# Nanobody variants against a Pseudomonas thioredoxin

The target, thioredoxin from Pseudomonas: MAVKILSHSDFADQVLKSSKPVVVEFYRYKADGSENASKRASVYVDEWAASEGRATFFRISLTEAIQLAKTYDVQSAPTLVYFSGGEKKNELVGYYNDERPKSMLAKLL

The starting nanobody (VHH): QLQLVESGGGLVQAGGSMRLSCAASRNFDLIYMGWHRQAPGKQRELVAKIVDGEINYADSVKGRFTISRDNTKNTVYLQMNSLKVEDTAVYYCAAILASSFEFYWGQGTQVTVSS

Predicted starting complex, target first:
């Protein structure tokens, strides 16, 4: 199941209006499509989103949504940013394939 | 430079009512206006929000609190009825600019509900 990519135009509807916690993956893929930490994080997030109904999941391009990245102080990819009630609550910088991403969401449930 | 000015907090007995107000310093295009609160030793939590006309409440205040917004003055209100001791907190007004999604907080106003 593919996680939706957001832009500036749909951020308010999808993140700010949400009544659930929202996990946003800021990603940066290589131009030639080769593997990197963002690609690995996207696989993890896709699998997680398929089984987690208490939150919503989105993806934002670090290089195309520059103002959103600046506003939320996201300077590297991959970074997971956690929202609740329209407020950024936490972030997790870098790729993790363990319980850390899920444990951070659990604090907002 | 957006500034949010809160008013209306104070001391109230349980079962009472109180109305909070928050005015934006200028007529900015605000896509989000809302109220959050922080009780001692707890994380700040959403109370109520209006985002592009859509209203949401935290479950703990549904049926007791009402948020409303005067778009002509960029002012948001929180009518708090049937107050409980558990509602004691610093209440913060919040707003987000439509153009940049920058989040702004007010200074906070103390609400104390005594039994």
């Amino acid at each position: 199941m593919a996680v939706k990519i957001l832009s500036h135009s749909d951020f308010a509807d999808q993140v700010l209006k949400s009544s659930k916690p929202v996990v946003v993956e800021f990603y940066r893929y290589k131009a030639d499509g080769s593997e990197n930490a963002s690609k690995r994080a996207s696989v993890y997030v896709d699998e997680w989103a398929a089984s987690e109904g208490r939150a919503t999941f989105f993806r934002i391009s670090l290089t195309e949504a520059i103002q959103l990245a600046k506003t939320y102080d996201v300077q590297s990819a991959p970074t997971l940013v956690y929202f609740s009630g329209g407020e950024k609550k936490n972030e997790l910088v870098g790729y993790y394939n363990d319980e850390r991403p899920k444990s951070m969401l659990a604090k907002l449930l | 430079q957006l500034q949010l000015v809160e008013s209306g907090g104070g001391l109230v007995q349980a079962g009472g009512s109180m109305r909070l107000s928050c005015a934006a310093s200028r007529n900015f295009d605000l896509i989000y206006m809302g109220w959050h609160r922080q009780a001692p030793g707890k994380q700040r939590e959403l109370v109520a929000k209006i985002v592009d006309g859509e209203i949401n409440y935290a479950d703990s205040v549904k049926g007791r609190f009402t948020i409303s917004r005067d778009n002509t003055k960029n002012t948001v209100y929180l009518q708090m009825n049937s107050l409980k001791v558990e509602d004691t907190a610093v209440y913060y007004c919040a707003a987000i600019l439509a153009s940049s999604f920058e989040f702004y907080w007010g200074q906070g106003t103390q609400v104390t509900v005594s039994s």

The site on the target takes in a helix carrying Phe11, Ala12, Leu16 and Lys17, the loop residues His8, Ser18 and Ser19 on either side of it, and helical Leu68 and Thr71. Alongside, a loop at Gly85 and Gly86 leads into a strand bearing Glu87 and Lys89. Numbering is sequential along each chain and follows no antibody scheme.

All structures and binding changes here come from a model's prediction of each variant's interface, not from measurement. Each variant is built on and compared with the current lead, initially the starting nanobody.

## 1. F101M/F103R

What happens when F101M/F103R replaces two aromatic residues in the binder's CDR3?

The variant comes out behind in the prediction. In the current lead, Phe101 rests against target His8, Phe11, Ala12 and Leu68, and Phe103 against target Glu87. With methionine and arginine, the nanobody cannot be placed reliably. Lost ring packing is a plausible cause, but this pair does not show which mutation matters.

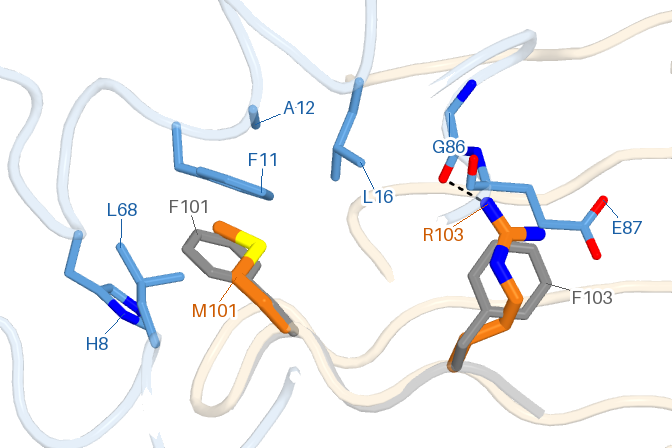
F101M/F103R near target His8, Phe11, Ala12, Leu68 and Glu87, with old side chains in gray, new ones in orange and target residues in blue. Here and below, any dashes link polar atoms that lie close in one sampled model; the text goes by what most predictions agree on, which may be fewer bonds.

## 2. S100R

How does S100R, a long cation in place of a small CDR3 serine, fare?

It is computed to be unfavorable. Binder Ser100 hydrogen-bonds through its backbone to target Thr71, whereas the variant has no dependable binding mode. Arginine has the same backbone groups, so its bulk or charge may keep the loop from settling.

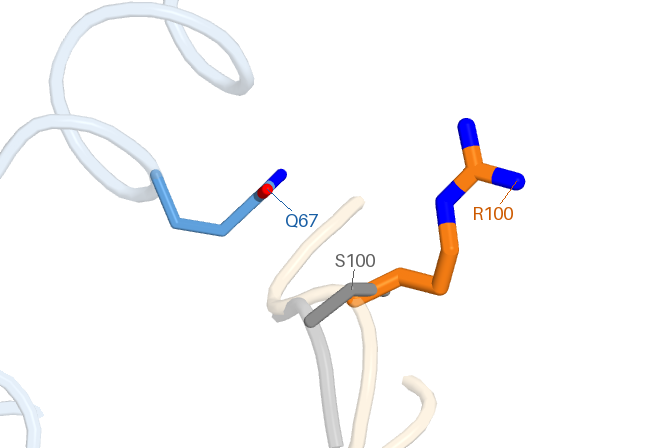
S100R laid onto the earlier design's pose, beside target Gln67.

## 3. F103R

What does F103R do on its own?

It is predicted to be damaging. Binder Phe103 lies against target Glu87, and although arginine could in principle pair with that acid, no well-defined complex emerges. The position may need nonpolar contact with the glutamate's carbon chain more than an opposite charge.

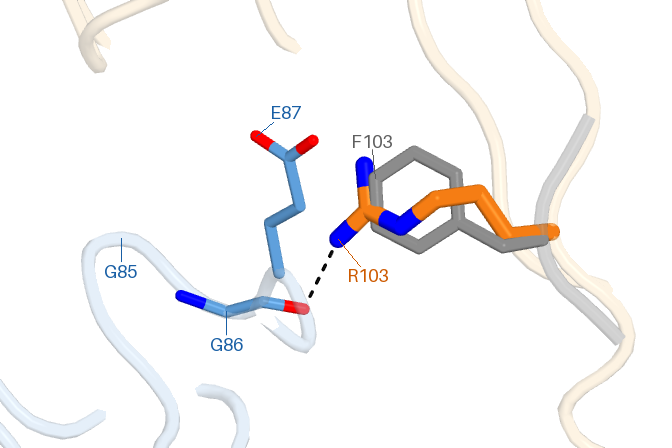
F103R with target Gly85, Gly86 and Glu87.

## 4. I96S

What follows when I96S makes a CDR3 side chain small and polar?

This variant falls behind in the prediction. Binder Ile96 meets target Leu16 in a hydrophobic contact, and with serine the nanobody's placement becomes uncertain. Serine is probably too short and polar to cover the leucine.

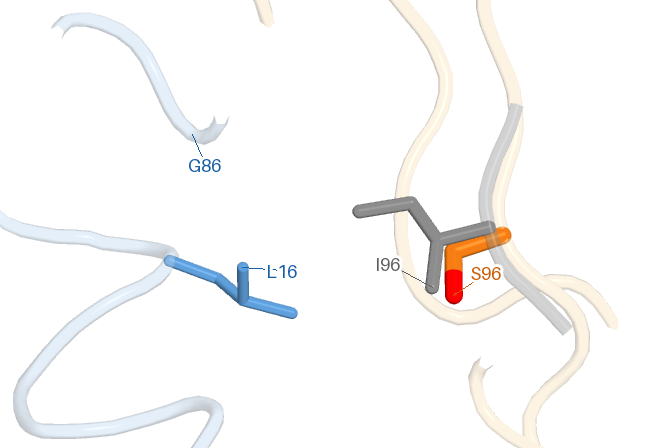
I96S overlaid on the earlier design's pose, with target Leu16 and Gly86.

## 5. E102K

How does the CDR3 charge reversal E102K affect the design?

The computed effect is unfavorable, so the starting nanobody remains the current lead. Binder Glu102 only grazes target Thr71, yet the lysine variant finds no convincing pose. So marginal a contact does not explain the result.

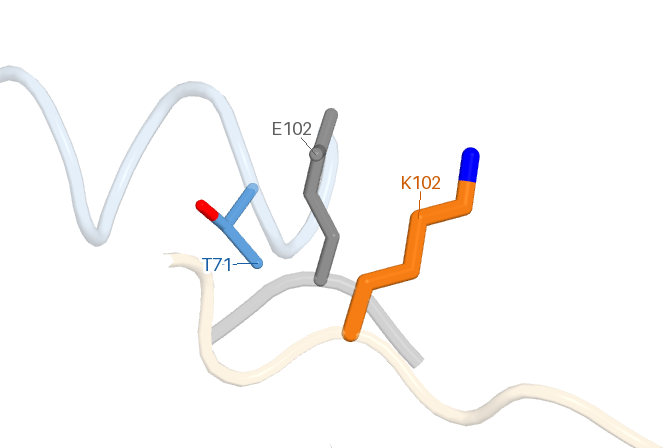
E102K beside target Thr71.

## 6. S100T

What comes of adding a methyl group through S100T?

The variant comes out ahead in the prediction and becomes the current lead. Binder Thr100 keeps serine's backbone hydrogen bond to target Thr71, while binder Tyr32 gains packing against target Gly85. Threonine's branched side chain may steady CDR3 and subtly improve how the whole nanobody sits.

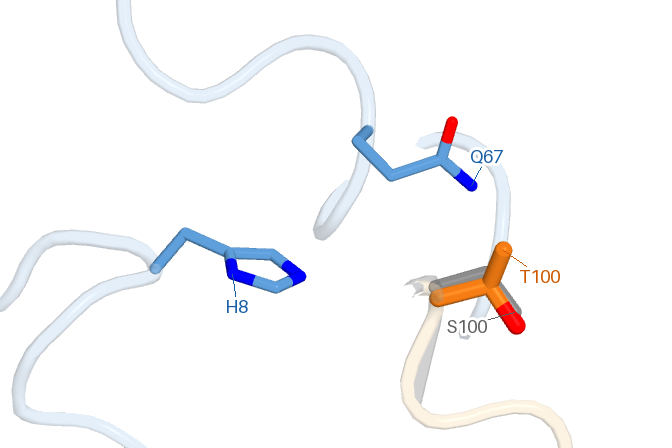
S100T with target His8 and Gln67.

## 7. S99D

Where does S99D, which puts an acid at the neighboring CDR3 position, leave the design?

It is predicted to be advantageous and is carried forward. Serine and aspartate make the same backbone hydrogen bond to target His8, so the contacts do not account for the gain. An effect on loop shape or overall charge is possible.

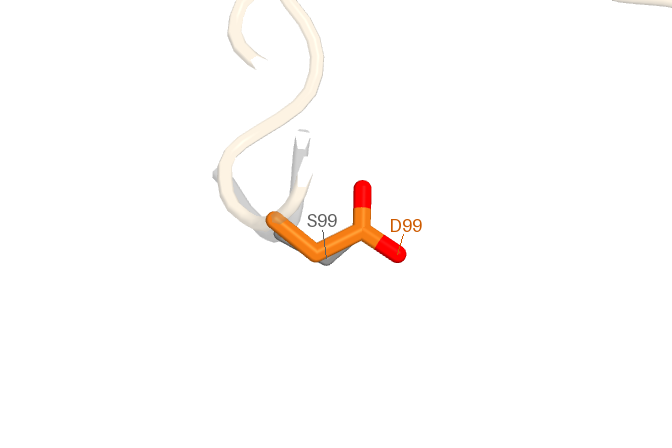
S99D, with no target residue close enough to be drawn.

## 8. L97I/F103M

How do two hydrophobic exchanges in CDR3, L97I/F103M, compare with the current lead?

Together they are computed to be favorable, and both are kept. Neither leucine nor isoleucine at binder position 97 touches the target consistently. Phe103 lies against target Gly86 and Glu87, and Met103 retains the Glu87 contact. Flexible methionine may fit better, or isoleucine may support the loop, but neither can be credited alone.

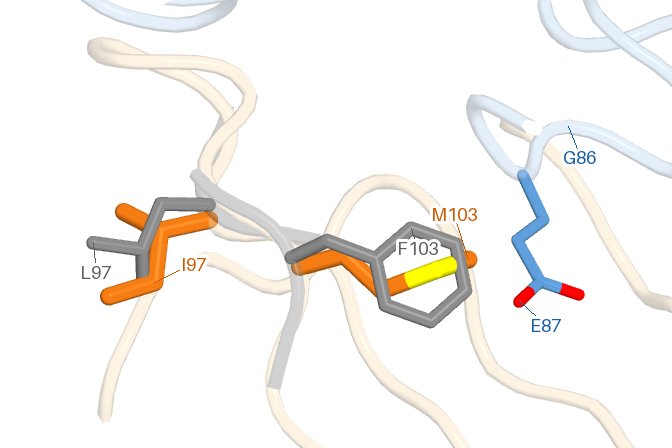
L97I/F103M with target Gly86 and Glu87.

## 9. T100S

What happens if T100S now restores the original serine?

The variant comes out far behind in the prediction. Binder Thr100 bonds through its backbone to target Thr71, but with serine the complex is no longer well defined. Serine makes that same bond in the starting nanobody, which suggests that the altered CDR3 depends on threonine's branching to hold its shape.

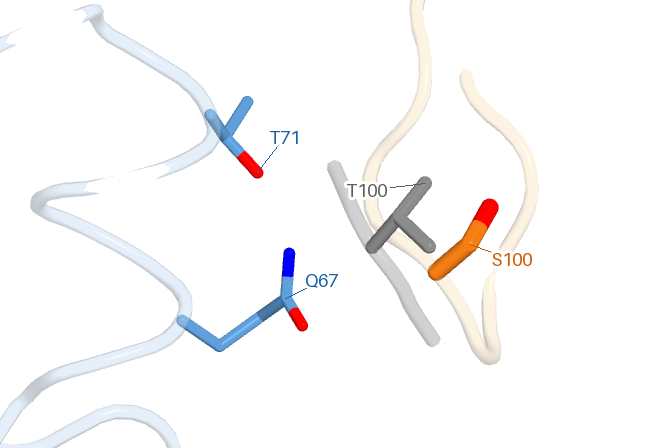
T100S superimposed on the earlier design's pose, near target Gln67 and Thr71.

## 10. F101M/M103V

What is the effect of F101M/M103V, which keeps both CDR3 positions nonpolar?

It is predicted to be severely damaging. In the current lead, Phe101 nestles among target His8, Phe11, Ala12, Leu16 and Leu68, and Met103 meets target Glu87. The variant adopts a different pose: Met101 contacts target Arg28 and Ala77, while Val103 contacts target Leu62, Ile66 and Gln75, with backbone-to-backbone hydrogen bonds to Ala77 and Gln75 respectively. Hydrophobicity alone seems insufficient to hold the original site, though the two mutations cannot be separated.

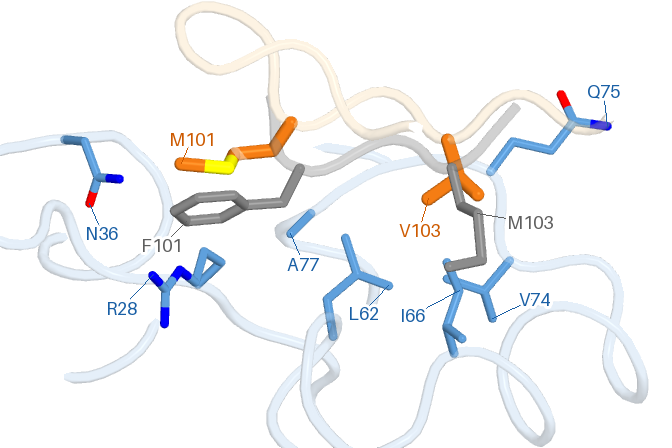
F101M/M103V with the old binder laid onto the new pose, near target Arg28, Leu62, Ile66, Gln75 and Ala77.

## 11. V51T

Does V51T, which trades a methyl for a hydroxyl in CDR2, make a difference?

It is computed to be strongly unfavorable. Binder Val51 sits against target Leu16 and Lys17, and the threonine variant cannot be positioned with confidence. Since the two side chains are nearly the same shape, the likely problem is a polar group facing leucine and the carbon chain of lysine.

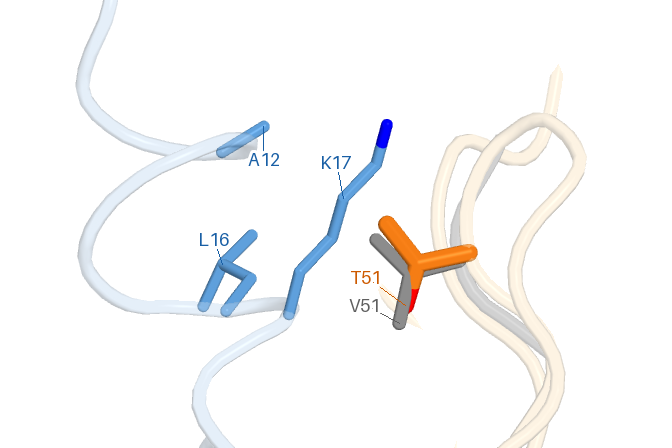
V51T laid onto the earlier design's pose, with target Ala12, Leu16 and Lys17.

## 12. I96S

How does I96S behave now that the surrounding CDR3 has changed?

The prediction puts it far behind the current lead. Binder Ile96 still covers target Leu16, and serine again leaves the binding mode unresolved. A loss in both backgrounds supports the inference that this position needs a substantial hydrophobic side chain.

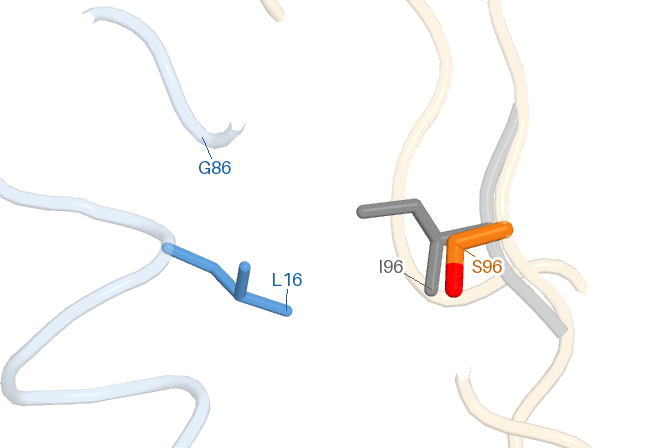
I96S superimposed on the earlier design's pose, beside target Leu16 and Gly86.

## 13. Y32I/N56H

What results from changing CDR1 and CDR2 together with Y32I/N56H?

The pair is predicted to be highly damaging. Binder Tyr32 both leans on target Gly85 and hydrogen-bonds to its backbone, while binder Asn56 touches target Ser19. The variant has no trustworthy pose. Isoleucine lacks the ring and hydroxyl that suit an exposed glycine, although His56 may share the blame.

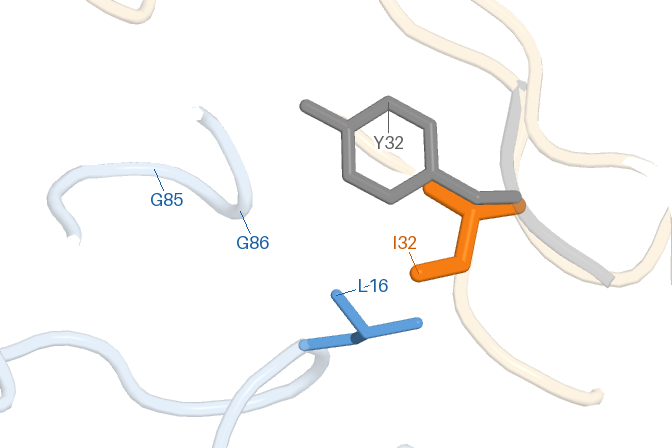
Y32I overlaid on the earlier design's pose, with target Leu16, Gly85 and Gly86.

## 14. N56Y/E102K

How does N56Y/E102K, a ring in CDR2 plus a charge reversal in CDR3, turn out?

It is predicted to be tolerated, about level with the current lead, and is not carried forward. Binder position 56 shifts its contact from target Ser19 to Lys17, and Lys102 brushes target Thr71 as lightly as glutamate does. Binder Ile31 and Lys49 lose their packing against target Ala12 and Lys17, respectively. Because E102K alone is computed to be unfavorable in the starting nanobody, either Tyr56 or the altered CDR3 may compensate.

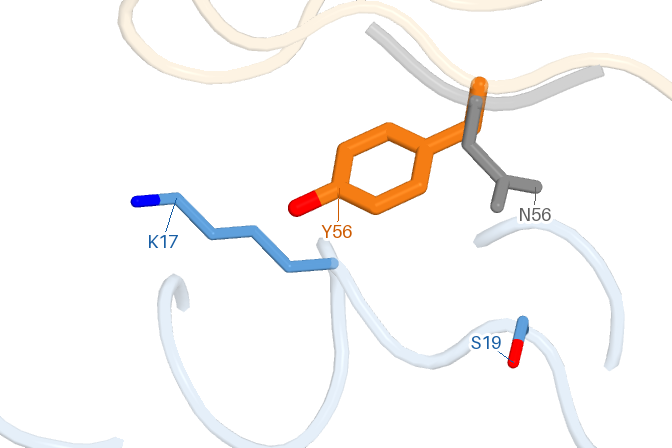
N56Y with target Lys17 and Ser19.

## 15. M103R

What does arginine do when it replaces methionine in M103R?

The computed result is very unfavorable. Like Met103, binder Arg103 lies against target Glu87, and it adds a hydrogen bond to the backbone of target Gly86, but no salt bridge appears. The cost of drawing a charged group partly out of water may outweigh the extra bond.

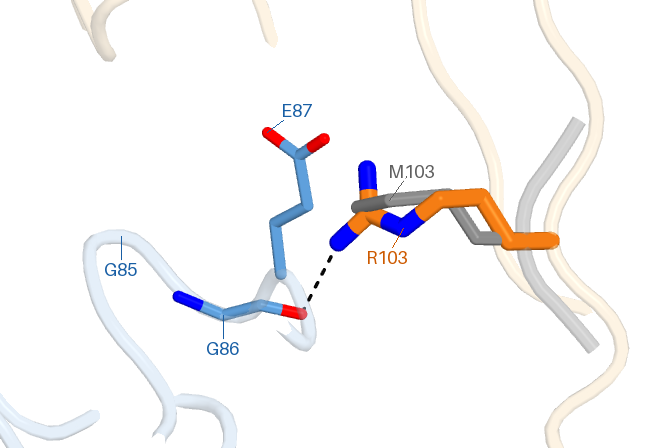
M103R beside target Gly85, Gly86 and Glu87.

## 16. Y32T/I96A

How does the design respond to the smaller side chains of Y32T/I96A?

It drops far behind in the prediction. Binder Tyr32 packs against and bonds to target Gly85, and binder Ile96 covers target Leu16, whereas the variant settles into no clear arrangement. Both replacements are probably too short to make those contacts, but their separate costs are unknown.

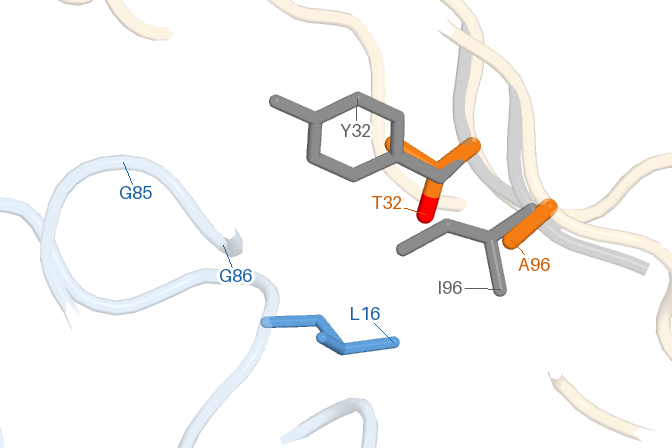
Y32T/I96A laid onto the earlier design's pose, near target Leu16, Gly85 and Gly86.

## 17. T100D

What happens when T100D places another acid beside binder Asp99?

The mutation is predicted to be very damaging. Thr100's backbone hydrogen bond to target Thr71 gives way to an uncertain pose. Adjacent acids may repel each other, but since serine and arginine also fare poorly, a need for a compact, branched side chain fits this position more broadly.

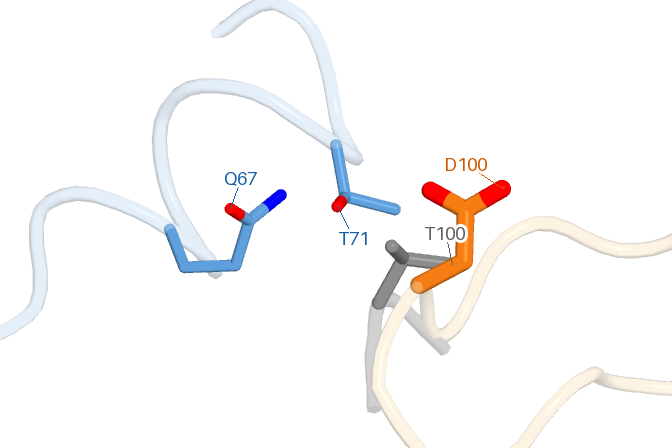
T100D overlaid on the earlier design's pose, with target Gln67 and Thr71.

## 18. K49D/N56T

What is the outcome of the CDR2 pair K49D/N56T?

It is computed to be sharply unfavorable, and the current lead stands. Binder Lys49 hydrogen-bonds to the backbone of target Leu16 and Ser18 and runs along target Lys17, while binder Asn56 touches target Ser19. The variant cannot be reliably placed. Aspartate is short and cannot donate hydrogen bonds to backbone carbonyls, a likely explanation, though Thr56 may contribute.

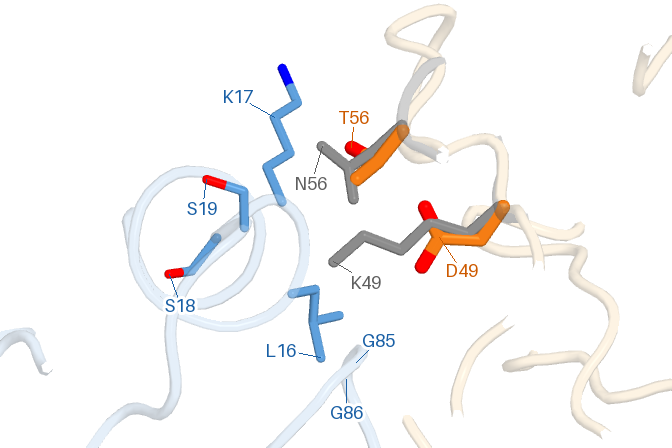
K49D/N56T superimposed on the earlier design's pose, with target Leu16, Lys17, Ser18 and Ser19.

## The resulting design and the target's preferences

The best design overall is variant 8: QLQLVESGGGLVQAGGSMRLSCAASRNFDLIYMGWHRQAPGKQRELVAKIVDGEINYADSVKGRFTISRDNTKNTVYLQMNSLKVEDTAVYYCAAIIADTFEMYWGQGTQVTVSS

It carries L97I/S99D/S100T/F103M and comes out far ahead of the starting nanobody in the prediction, with a confidently modelled interface.

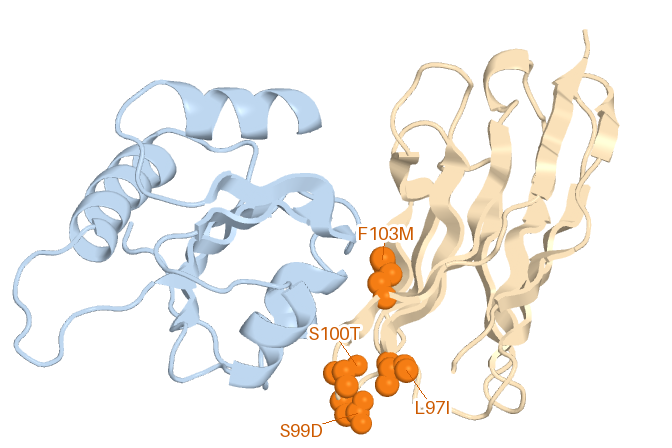
The whole final complex, with the target in pale blue, the binder in pale orange and side chains that differ from the start as orange spheres.

The predictions favor a binder that covers the area around target Leu16 with hydrophobic side chains: Val51, Ile96 and Phe101, whose ring also reaches target His8, Phe11, Ala12 and Leu68. Around that patch they favor hydrogen-bond donors that reach exposed target backbone, with binder Tyr32 at Gly85 and binder Lys49 at Leu16 and Ser18. The evidence for Phe101, Tyr32 and Lys49 comes only from paired mutations.

In CDR3, the predictions prefer aspartate at 99, threonine at 100 and a nonpolar side chain at 103, best as methionine together with Ile97. Binder framework residues Arg44, Leu46 and Trp105 complete the modelled interface around target Gly85, Glu87 and Lys89, though no variant tests them. Binder positions 56 and 102 show some latitude, at least in one combination.

The changes to avoid, according to the predictions, are polar residues at binder positions 51 and 96, serine or a charged residue at 100, and arginine at 103, despite the nearby target Glu87.